# Nanobody substitutions against BolA-like protein 3

Target, BolA-like protein 3: MRSIFFRNKQLPWLLQRSQYTTEDKTEGEQRLLQILREKFPGLSAVHVEDVSGGCGSMYDVQIEAEEFRGKRTVMQHRMVNEALKCEIENMHGLRISTSVPDTSS

Starting nanobody, numbered sequentially along the chain: EVQLVESGGGLVQPGGSLRLSCVGSGRTSLLSPQGWYRQAPGQEPEFLARIKRSGRTRYADSVKGRFTISRDLAKSTVYLQMDYLKPEDTAVYYCNAWVRGDFRYAWGQGTQVTVSS

Structure prediction before any mutation:
């Protein structure tokens, strides 16, 4: 029996990358994801969630990127704020969580 | 850590119903959002439904009106109620959840649903 058991890291990202349609994300979530992918080519994980009930006014952003290595959390968050600055003008809230990739992968 | 286990799959006749369960264990307070996907042999994985921490739901057009996602937070369980099943719904069904703080998705092992007369 072949198990599609994703025990640790990396296999779930293959499912996410391979071909999912945009059907599972709102237009606002897709737009922020595209910006983050463009501004952080070294990202290894990203999640954007509209937490305003679909109105696009509040987002939770979680991003893991090599660009954050060696920087304190406040600077990592500033980098995300700068990347999204044009989109933030239309938001009531933004929660940012950042991480540096595990080099041992 | 966090683990997800699907159950409730099986053989069902066309027009029948099944309810899938996805039980989380470990640090389940970190799970949001949670969703259901399926993959038939030789096909790309297909998004079916998602439920956000707020309780809002989203459905793929192919299953809207037939499938319903719901949850019981006290049991750390997400459900997929599947009605009016068709042979085209035959697939392995997976649940997933974004694991806050781990920066990754957790996936279940999958449960087989077969719709056949």
């Amino acid at each position: 029996m072949r198990s599609i058991f994703f025990r640790n890291k990396q296999l779930p990202w293959l499912l996410q990358r391979s071909q999912y349609t945009t059907e599972d994300k709102t237009e606002g979530e897709q737009r922020l994801l595209q910006i983050l992918r463009e501004k952080f080519p070294g990202l290894s994980a990203v999640h954007v969630e509209d937490v305003s009930g679909g109105c696009g006014s509040m987002y939770d952003v979680q991003i893991e990127a090599e660009e954050f290595r060696g920087k304190r959390t406040v600077m990592q968050h500033r980098m995300v704020n700068e990347a999204l600055k044009c989109e933030i003008e239309n938001m009531h809230g933004l929660r940012i969580s950042t991480s540096v990739p595990d080099t041992s992968s | 850590e966090v683990q997800l286990v699907e159950s409730g799959g099986g053989l069902v006749q066309p027009g029948g119903s099944l309810r899938l369960s996805c039980v989380g264990s470990g640090r389940t307070s970190l799970l949001s959002p949670q969703g259901w996907y399926r993959q038939a042999p030789g096909q790309e994985p297909e998004f079916l439904a998602r439920i956000k921490r707020s309780g809002r739901t989203r459905y793929a057009d192919s299953v809207k009106g037939r499938f319903t996602i719901s949850r019981d937070l006290a049991k750390s369980t997400v459900y997929l109620q599947m009605d009016y099943l068709k042979p085209e719904d035959t697939a392995v069904y997976y649940c997933n959840a974004w694991v806050r703080g781990d920066f990754r998705y957790a996936w279940g092992q999958g449960t087989q649903v077969t719709v056949s007369s």

All structures were computed, and each binding change reflects a model's assessment of the predicted interface rather than a measurement.

## 1. Phe103Leu + Tyr105Leu

Predicted binding was much weaker for Phe103Leu + Tyr105Leu than for the starting design, the first incumbent. Both positions lay in the binder's CDR3. Phe103 had rested across two target strands, at Gln62, Ile63 and Glu64 and at Ser97, Thr98 and Ser99, while Tyr105 had hydrogen-bonded to target His47. Leucine offers neither a flat ring nor a hydroxyl, and the model could not place the mutant reliably. The pair alone did not show which loss mattered.

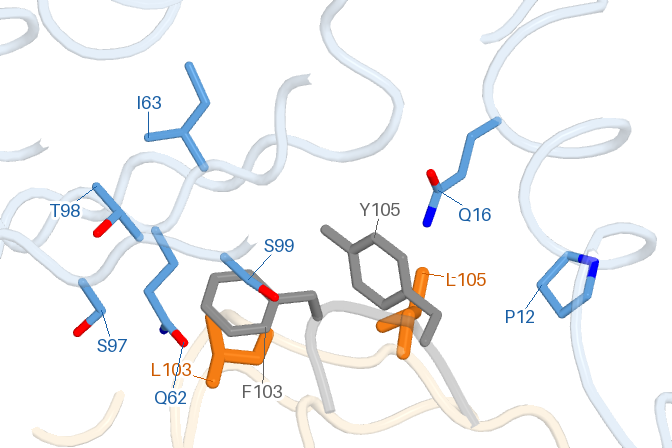
Phe103Leu + Tyr105Leu, overlaid on the earlier pose near target Gln62, Ile63 and Ser97 to Ser99, with old side chains gray, new ones orange and target residues blue. Throughout, dashed lines are the polar contacts of just the one model drawn; some don't hold up in repeat predictions, and the text doesn't count them.

## 2. Phe103Leu

On its own, Phe103Leu also came out far behind in the prediction. Even with binder Tyr105 intact, no dependable binding mode emerged. Hydrophobicity was evidently not enough at this position: the broad face of phenylalanine probably covered the two target strands in a way that a smaller, branched side chain could not.

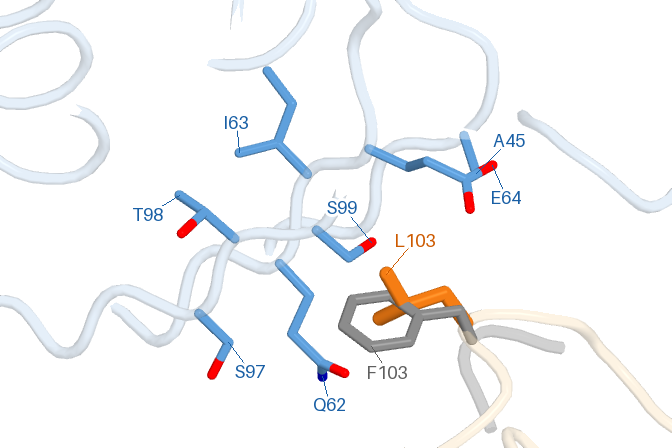
Phe103Leu beside target Gln62 to Glu64 and Ser97 to Ser99.

## 3. Ser32Thr + Arg58Lys

Ser32Thr + Arg58Lys left predicted affinity about level, and the incumbent stayed. In CDR1, serine had only grazed target Glu49, and threonine grazed both Glu49 and His47. In CDR2, lysine preserved the arginine's hydrogen bonds to the backbone of target Glu23 and Lys25 and its contact with Asp24, so either long, positive donor seemed to suit this acidic loop. The binder moved, loosening its Lys52 from target Glu49 and Asp50 and its Arg56 from Gly53, at no clear net cost.

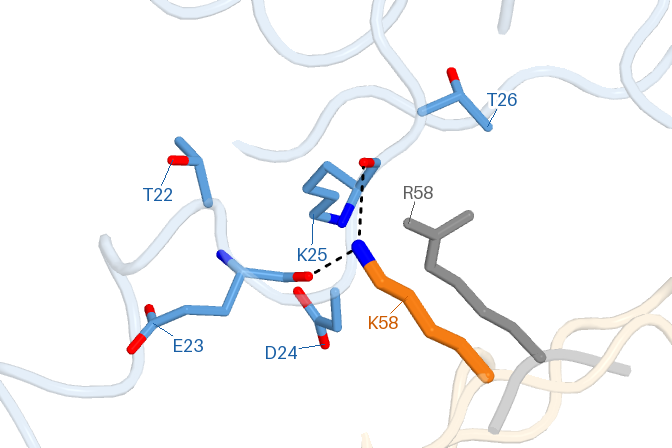
Arg58Lys beside the target loop from Thr22 to Thr26.

## 4. Pro33Thr + Arg100Tyr

The prediction for Pro33Thr + Arg100Tyr was essentially unchanged, and neither substitution was kept. Pro33 in CDR1 had lain against target His47 and Glu49, whereas threonine hydrogen-bonded to Glu49. In CDR3, tyrosine retained contact with target Gln62 but gave up the arginine's salt bridge to Asp60. Elsewhere, binder Glu44 paired with target Arg17, and binder Arg50 switched from target Asp24 to Glu29. Gains and losses may have cancelled.

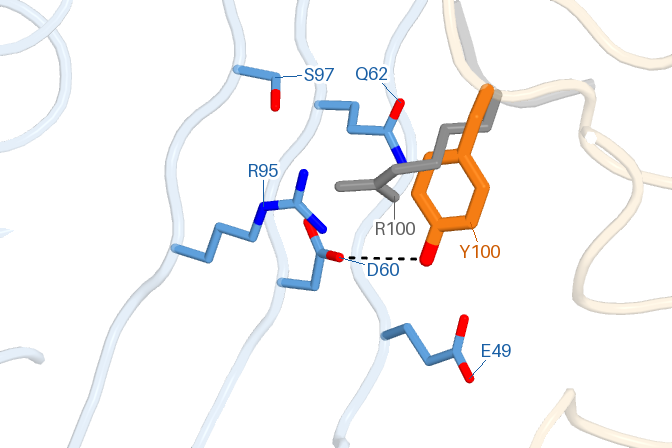
Arg100Tyr among target Asp60, Gln62, Arg95 and Ser97.

## 5. Arg50Gly + Phe103Ser

Predicted affinity fell sharply with Arg50Gly + Phe103Ser. Glycine removed the CDR2 side chain that had formed a salt bridge with target Asp24, and serine removed the CDR3 ring from the target strands. The resulting complex was too uncertain to interpret. Since replacing Phe103 had already been damaging by itself, the mutant said little about position 50.

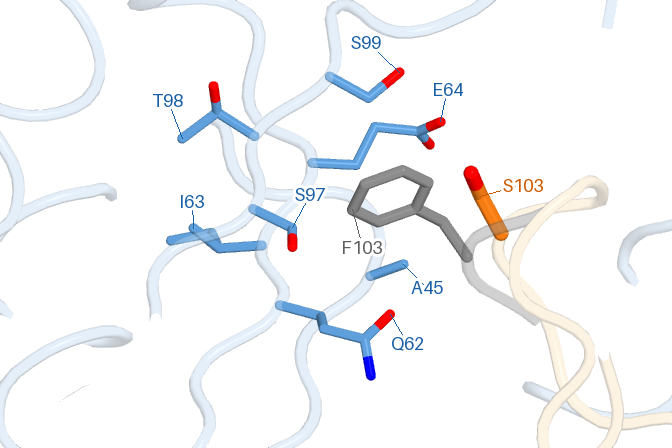
Phe103Ser, overlaid on the earlier pose near target Gln62 to Glu64 and Ser97 to Ser99.

## 6. Pro33Val + Trp98Leu

Pro33Val + Trp98Leu was expected to reduce affinity greatly. Binder Pro33 and the CDR3 residue Trp98 had both leaned on target His47, and the tryptophan had also contacted and hydrogen-bonded to Gln62. Leucine lacks the indole's surface and hydrogen-bond donor, while valine lacks proline's restraint on the backbone. Either could explain why the model found no convincing arrangement.

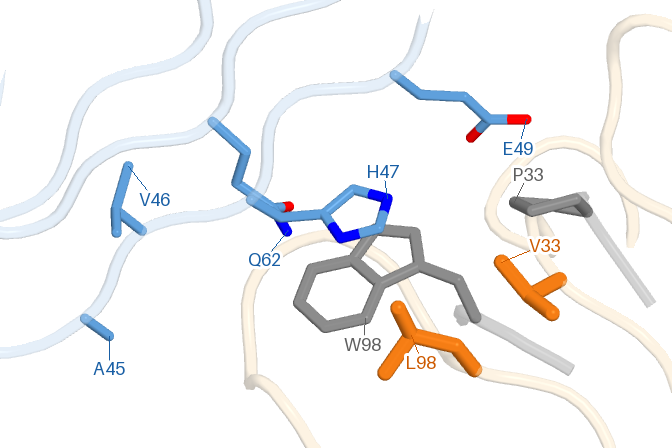
Pro33Val + Trp98Leu near target His47, Glu49 and Gln62.

## 7. Gln34Met + Arg50Trp

Gln34Met + Arg50Trp came out ahead in the prediction and became the incumbent. Position 34 in CDR1 had no consistent target contact with either side chain. At position 50, tryptophan replaced the salt bridge to target Asp24 with packing against that residue and a hydrogen bond to its backbone. It also removed a positive charge from beside target Lys25.

The binder repositioned: its Gln39 met target Trp13, its Glu44 paired with Arg17, and its Lys52 moved its salt bridge from Glu29 to Glu49. Both substitutions were carried forward, though the gain could not be assigned to either.

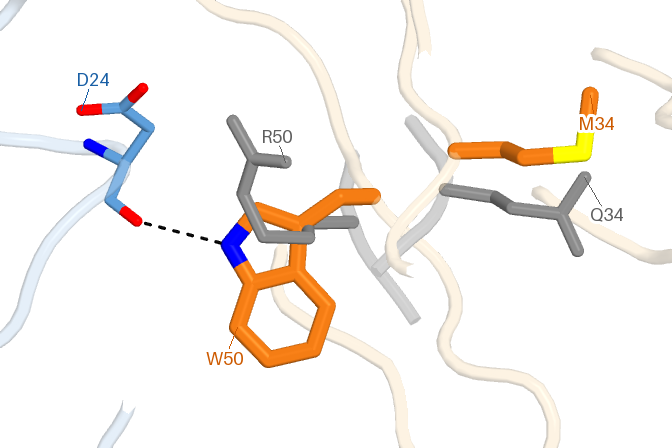
Gln34Met + Arg50Trp, shown with target Asp24.

## 8. Pro33Thr

With Pro33Thr, predicted binding was far weaker than the new incumbent's. Proline had rested on target His47, and without it the binder had no well-defined placement. The same substitution had been tolerated in mutant 4, alongside Arg100Tyr and on the starting sequence. Proline may have helped shape CDR1, but any such need seemed to depend on the surrounding residues.

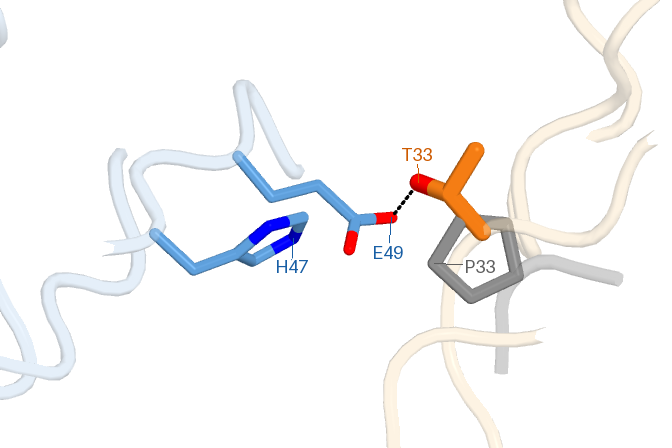
Pro33Thr next to target His47 and Glu49.

## 9. Arg56Glu

Predicted affinity rose with Arg56Glu, which joined Met34 and Trp50 in the incumbent. This CDR2 position faced a glycine-rich target loop. Arginine had contacted Gly53 and hydrogen-bonded to its backbone; glutamate kept the contact but bonded to the backbone of Gly54. Glycines leave their backbone exposed, and a carboxylate is a good acceptor for an exposed amide.

As the binder resettled, its Ser32 hydrogen-bonded to target Glu49, its Lys52 regained Glu29, and its Arg100 reached Arg95. Framework contacts with target Trp13, Leu14 and Arg17 disappeared. The benefit may therefore have come partly from the new seating.

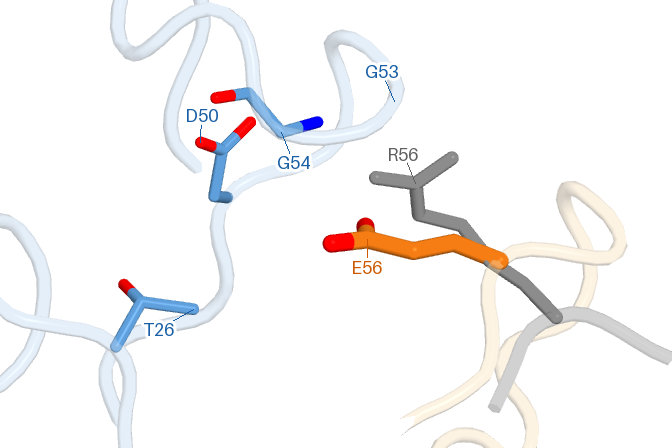
Arg56Glu near target Asp50, Gly53 and Gly54.

## 10. Glu56Met

Glu56Met fell far behind the incumbent in the prediction. Methionine still touched target Gly53 but lost the hydrogen bond to Gly54. The binder also shifted, breaking the bond between its Gly101 backbone and target Gln62. A side chain of similar length was thus insufficient, which suggested that the polar tip mattered.

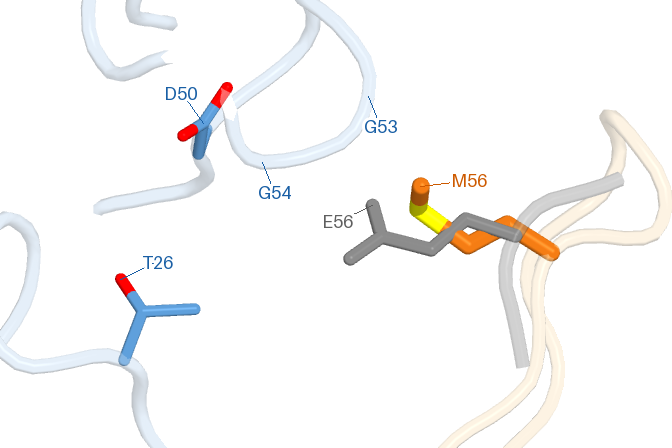
Glu56Met near target Asp50, Gly53 and Gly54.

## 11. Ser32Lys

Ser32Lys was expected to reduce affinity substantially. The serine's hydrogen bond to target Glu49 gave way to salt bridges with Glu49 and Asp60, and the binder changed position. These favorable-looking contacts did not explain the loss. Possibly the long side chain disturbed the fit by more than the charge pairs repaid.

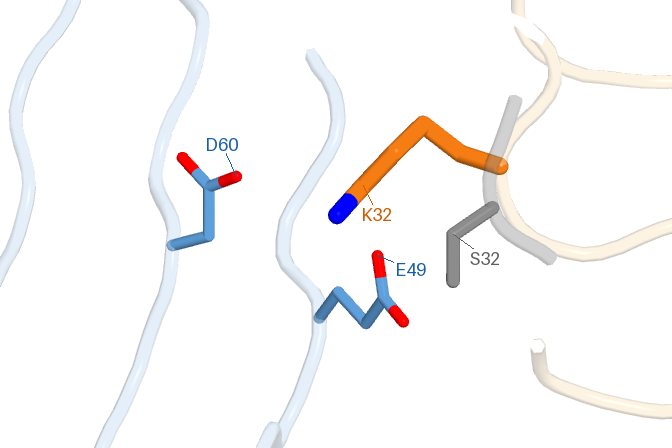
Ser32Lys with target Glu49 and Asp60.

## 12. Glu56Gly

For Glu56Gly, predicted binding was much weaker. Glycine no longer held target Gly53 or Gly54, and the effects spread as the binder moved: its Ser32 lost target Glu49, its Lys52 lost Glu29, and its Gly101 lost Gln62. A hydrogen bond from binder Tyr105 to target His47 did not compensate. Together with the methionine mutant, this suggested that a polar hold on the glycine loop steadied the wider interface.

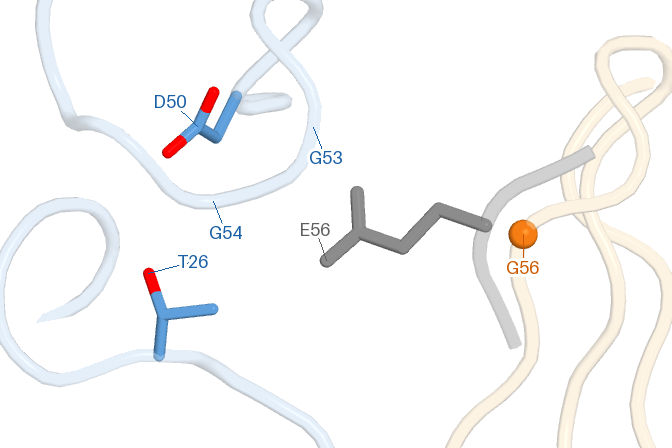
Glu56Gly near target Asp50, Gly53 and Gly54.

## 13. Trp50Arg

Reverting with Trp50Arg made little difference to predicted affinity, so tryptophan stayed. Arginine kept the hydrogen bond to the backbone of target Asp24 but not the packing against it. In the adjusted pose, binder Asp61 lost both its backbone bond to target Glu23 and its unfavorable closeness to that residue's charge. With Met34 and Glu56 present, the indole appeared dispensable, which cautioned against crediting it alone for the gain in mutant 7.

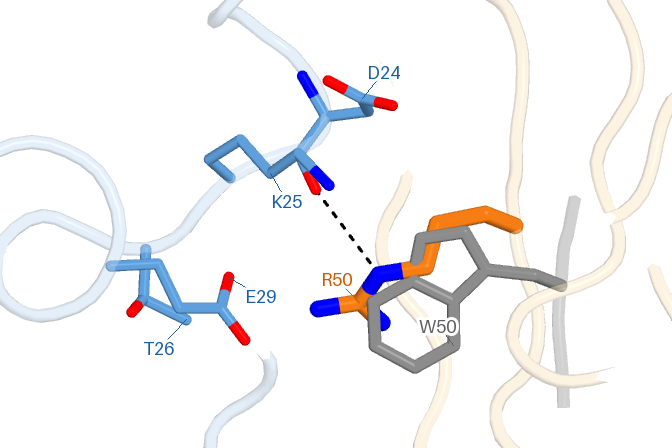
Trp50Arg near target Asp24, Lys25 and Glu29.

## 14. Arg58His

Predicted affinity dropped with Arg58His. Histidine kept the hydrogen bond to the backbone of target Glu23, but lost the one to Lys25 and the contact with Asp24 as the binder moved. Shorter and mostly uncharged, it probably could not span this loop as arginine did, or as lysine had in mutant 3.

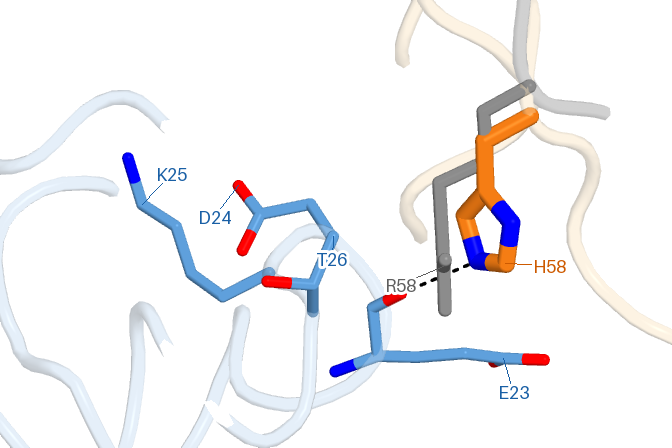
Arg58His beside target Glu23, Asp24 and Lys25.

## 15. Ser32Met

Ser32Met came out far behind in the prediction. Methionine lost the hydrogen bond to target Glu49 and found no lasting replacement, while a change in pose drew binder Arg100 away from target Arg95. Long side chains, charged or not, had now fared badly here, whereas threonine had been tolerated in an earlier pair. The position seemed to suit a small hydroxyl-bearing residue.

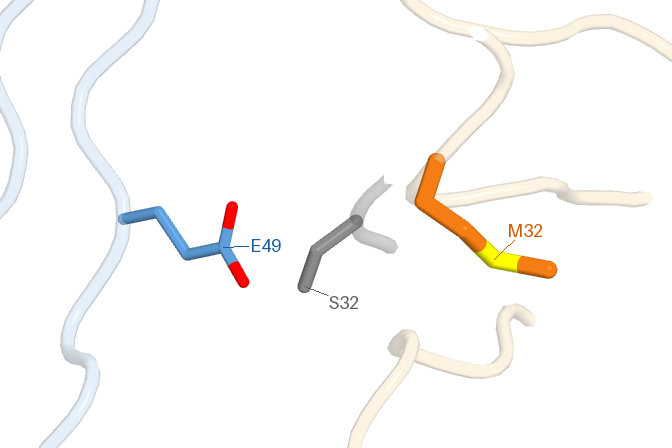
Ser32Met beside target Glu49.

## 16. Trp98Gln + Arg100Tyr

Trp98Gln + Arg100Tyr lowered predicted affinity steeply. In the incumbent, Trp98 had engaged target His47 and Gln62. Arg100 had formed a salt bridge with target Asp60, hydrogen-bonded to Ser97, and lain against Gln62 and the like-charged Arg95. With both replaced, the model settled on no trustworthy complex. Tyr100 had been tolerated in mutant 4, making the lost tryptophan the likelier cause, but the background differed and Trp98 was never changed alone.

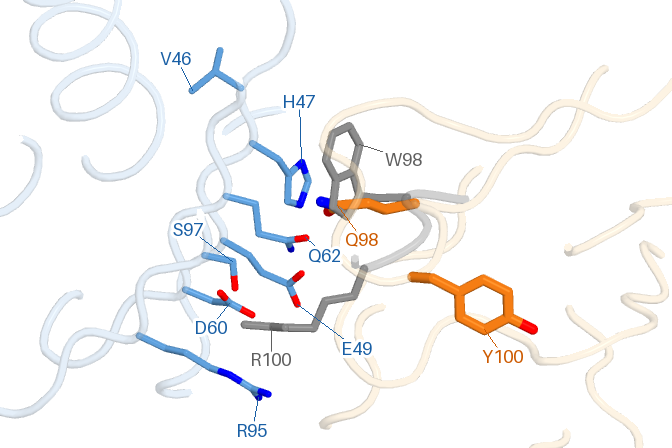
Trp98Gln + Arg100Tyr, overlaid on the earlier pose near target His47, Asp60, Gln62, Arg95 and Ser97.

## 17. Lys52Ser

Lys52Ser was expected to reduce affinity by a wide margin. From CDR2, lysine had formed a salt bridge with Glu29 in a target helix, run alongside Glu49 and hydrogen-bonded to the Asp50 backbone. Serine only brushed Glu49. The binder reoriented, its Ser32 losing target Glu49 and its Arg58 leaving the Glu23 and Lys25 backbone for Glu29 and the Asp24 backbone. Lysine's reach and charge had apparently tied this acidic region together.

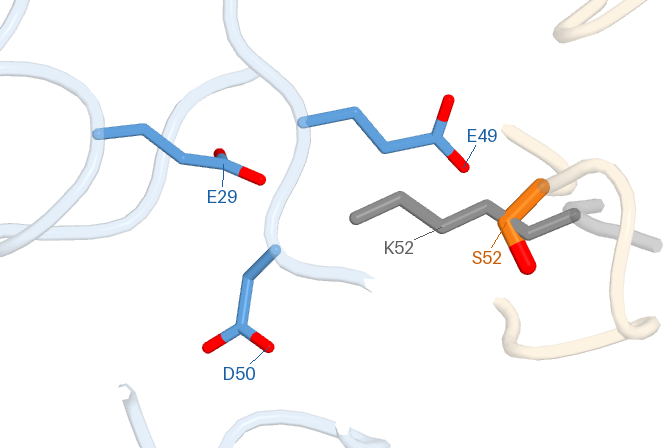
Lys52Ser among target Glu29, Glu49 and Asp50.

## The best design and what the target favored

The best design was mutant 9, carrying Gln34Met + Arg50Trp + Arg56Glu: EVQLVESGGGLVQPGGSLRLSCVGSGRTSLLSPMGWYRQAPGQEPEFLAWIKRSGETRYADSVKGRFTISRDLAKSTVYLQMDYLKPEDTAVYYCNAWVRGDFRYAWGQGTQVTVSS

Its predicted binding was far stronger than the starting design's, although the modelled interface was only moderately confident.

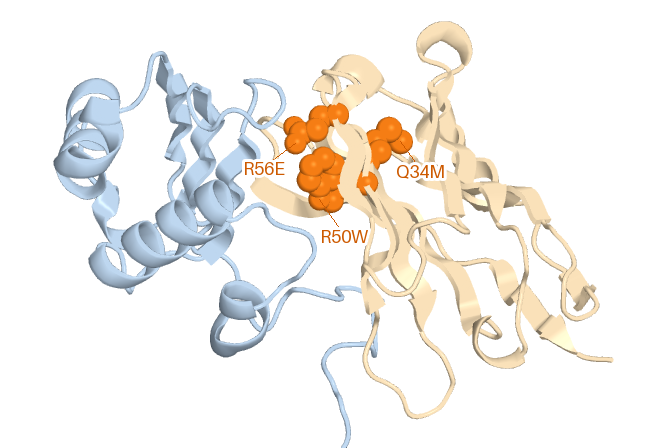
The whole final complex, with the target pale blue, the binder pale orange and the side chains that differ from the start as orange spheres.

On the target's strands, the predictions favored aromatic cover from CDR3: Phe103 across target Gln62 to Glu64 and Ser97 to Ser99 and, less certainly, Trp98 against His47 and Gln62. In CDR1 they favored compact residues, with Ser32 bonding to target Glu49 and Pro33 resting on His47.

In CDR2 they favored long, positive side chains facing acidic regions: Lys52 toward target Glu29, Glu49 and Asp50, and Arg58, or perhaps lysine, along Glu23 to Lys25. Glutamate was the best residue tried at position 56, where it bonded to the target's Gly54 backbone. Position 50 accepted tryptophan or arginine beside target Asp24, and the contribution of Met34 remained unresolved.

The predictions argued against replacing the ring at 103, shortening 52 or 58, placing long side chains at 32, and removing the polar group at 56. They also gave reason to distrust a substitution chosen only for its new salt bridges, or only because an earlier background had tolerated it.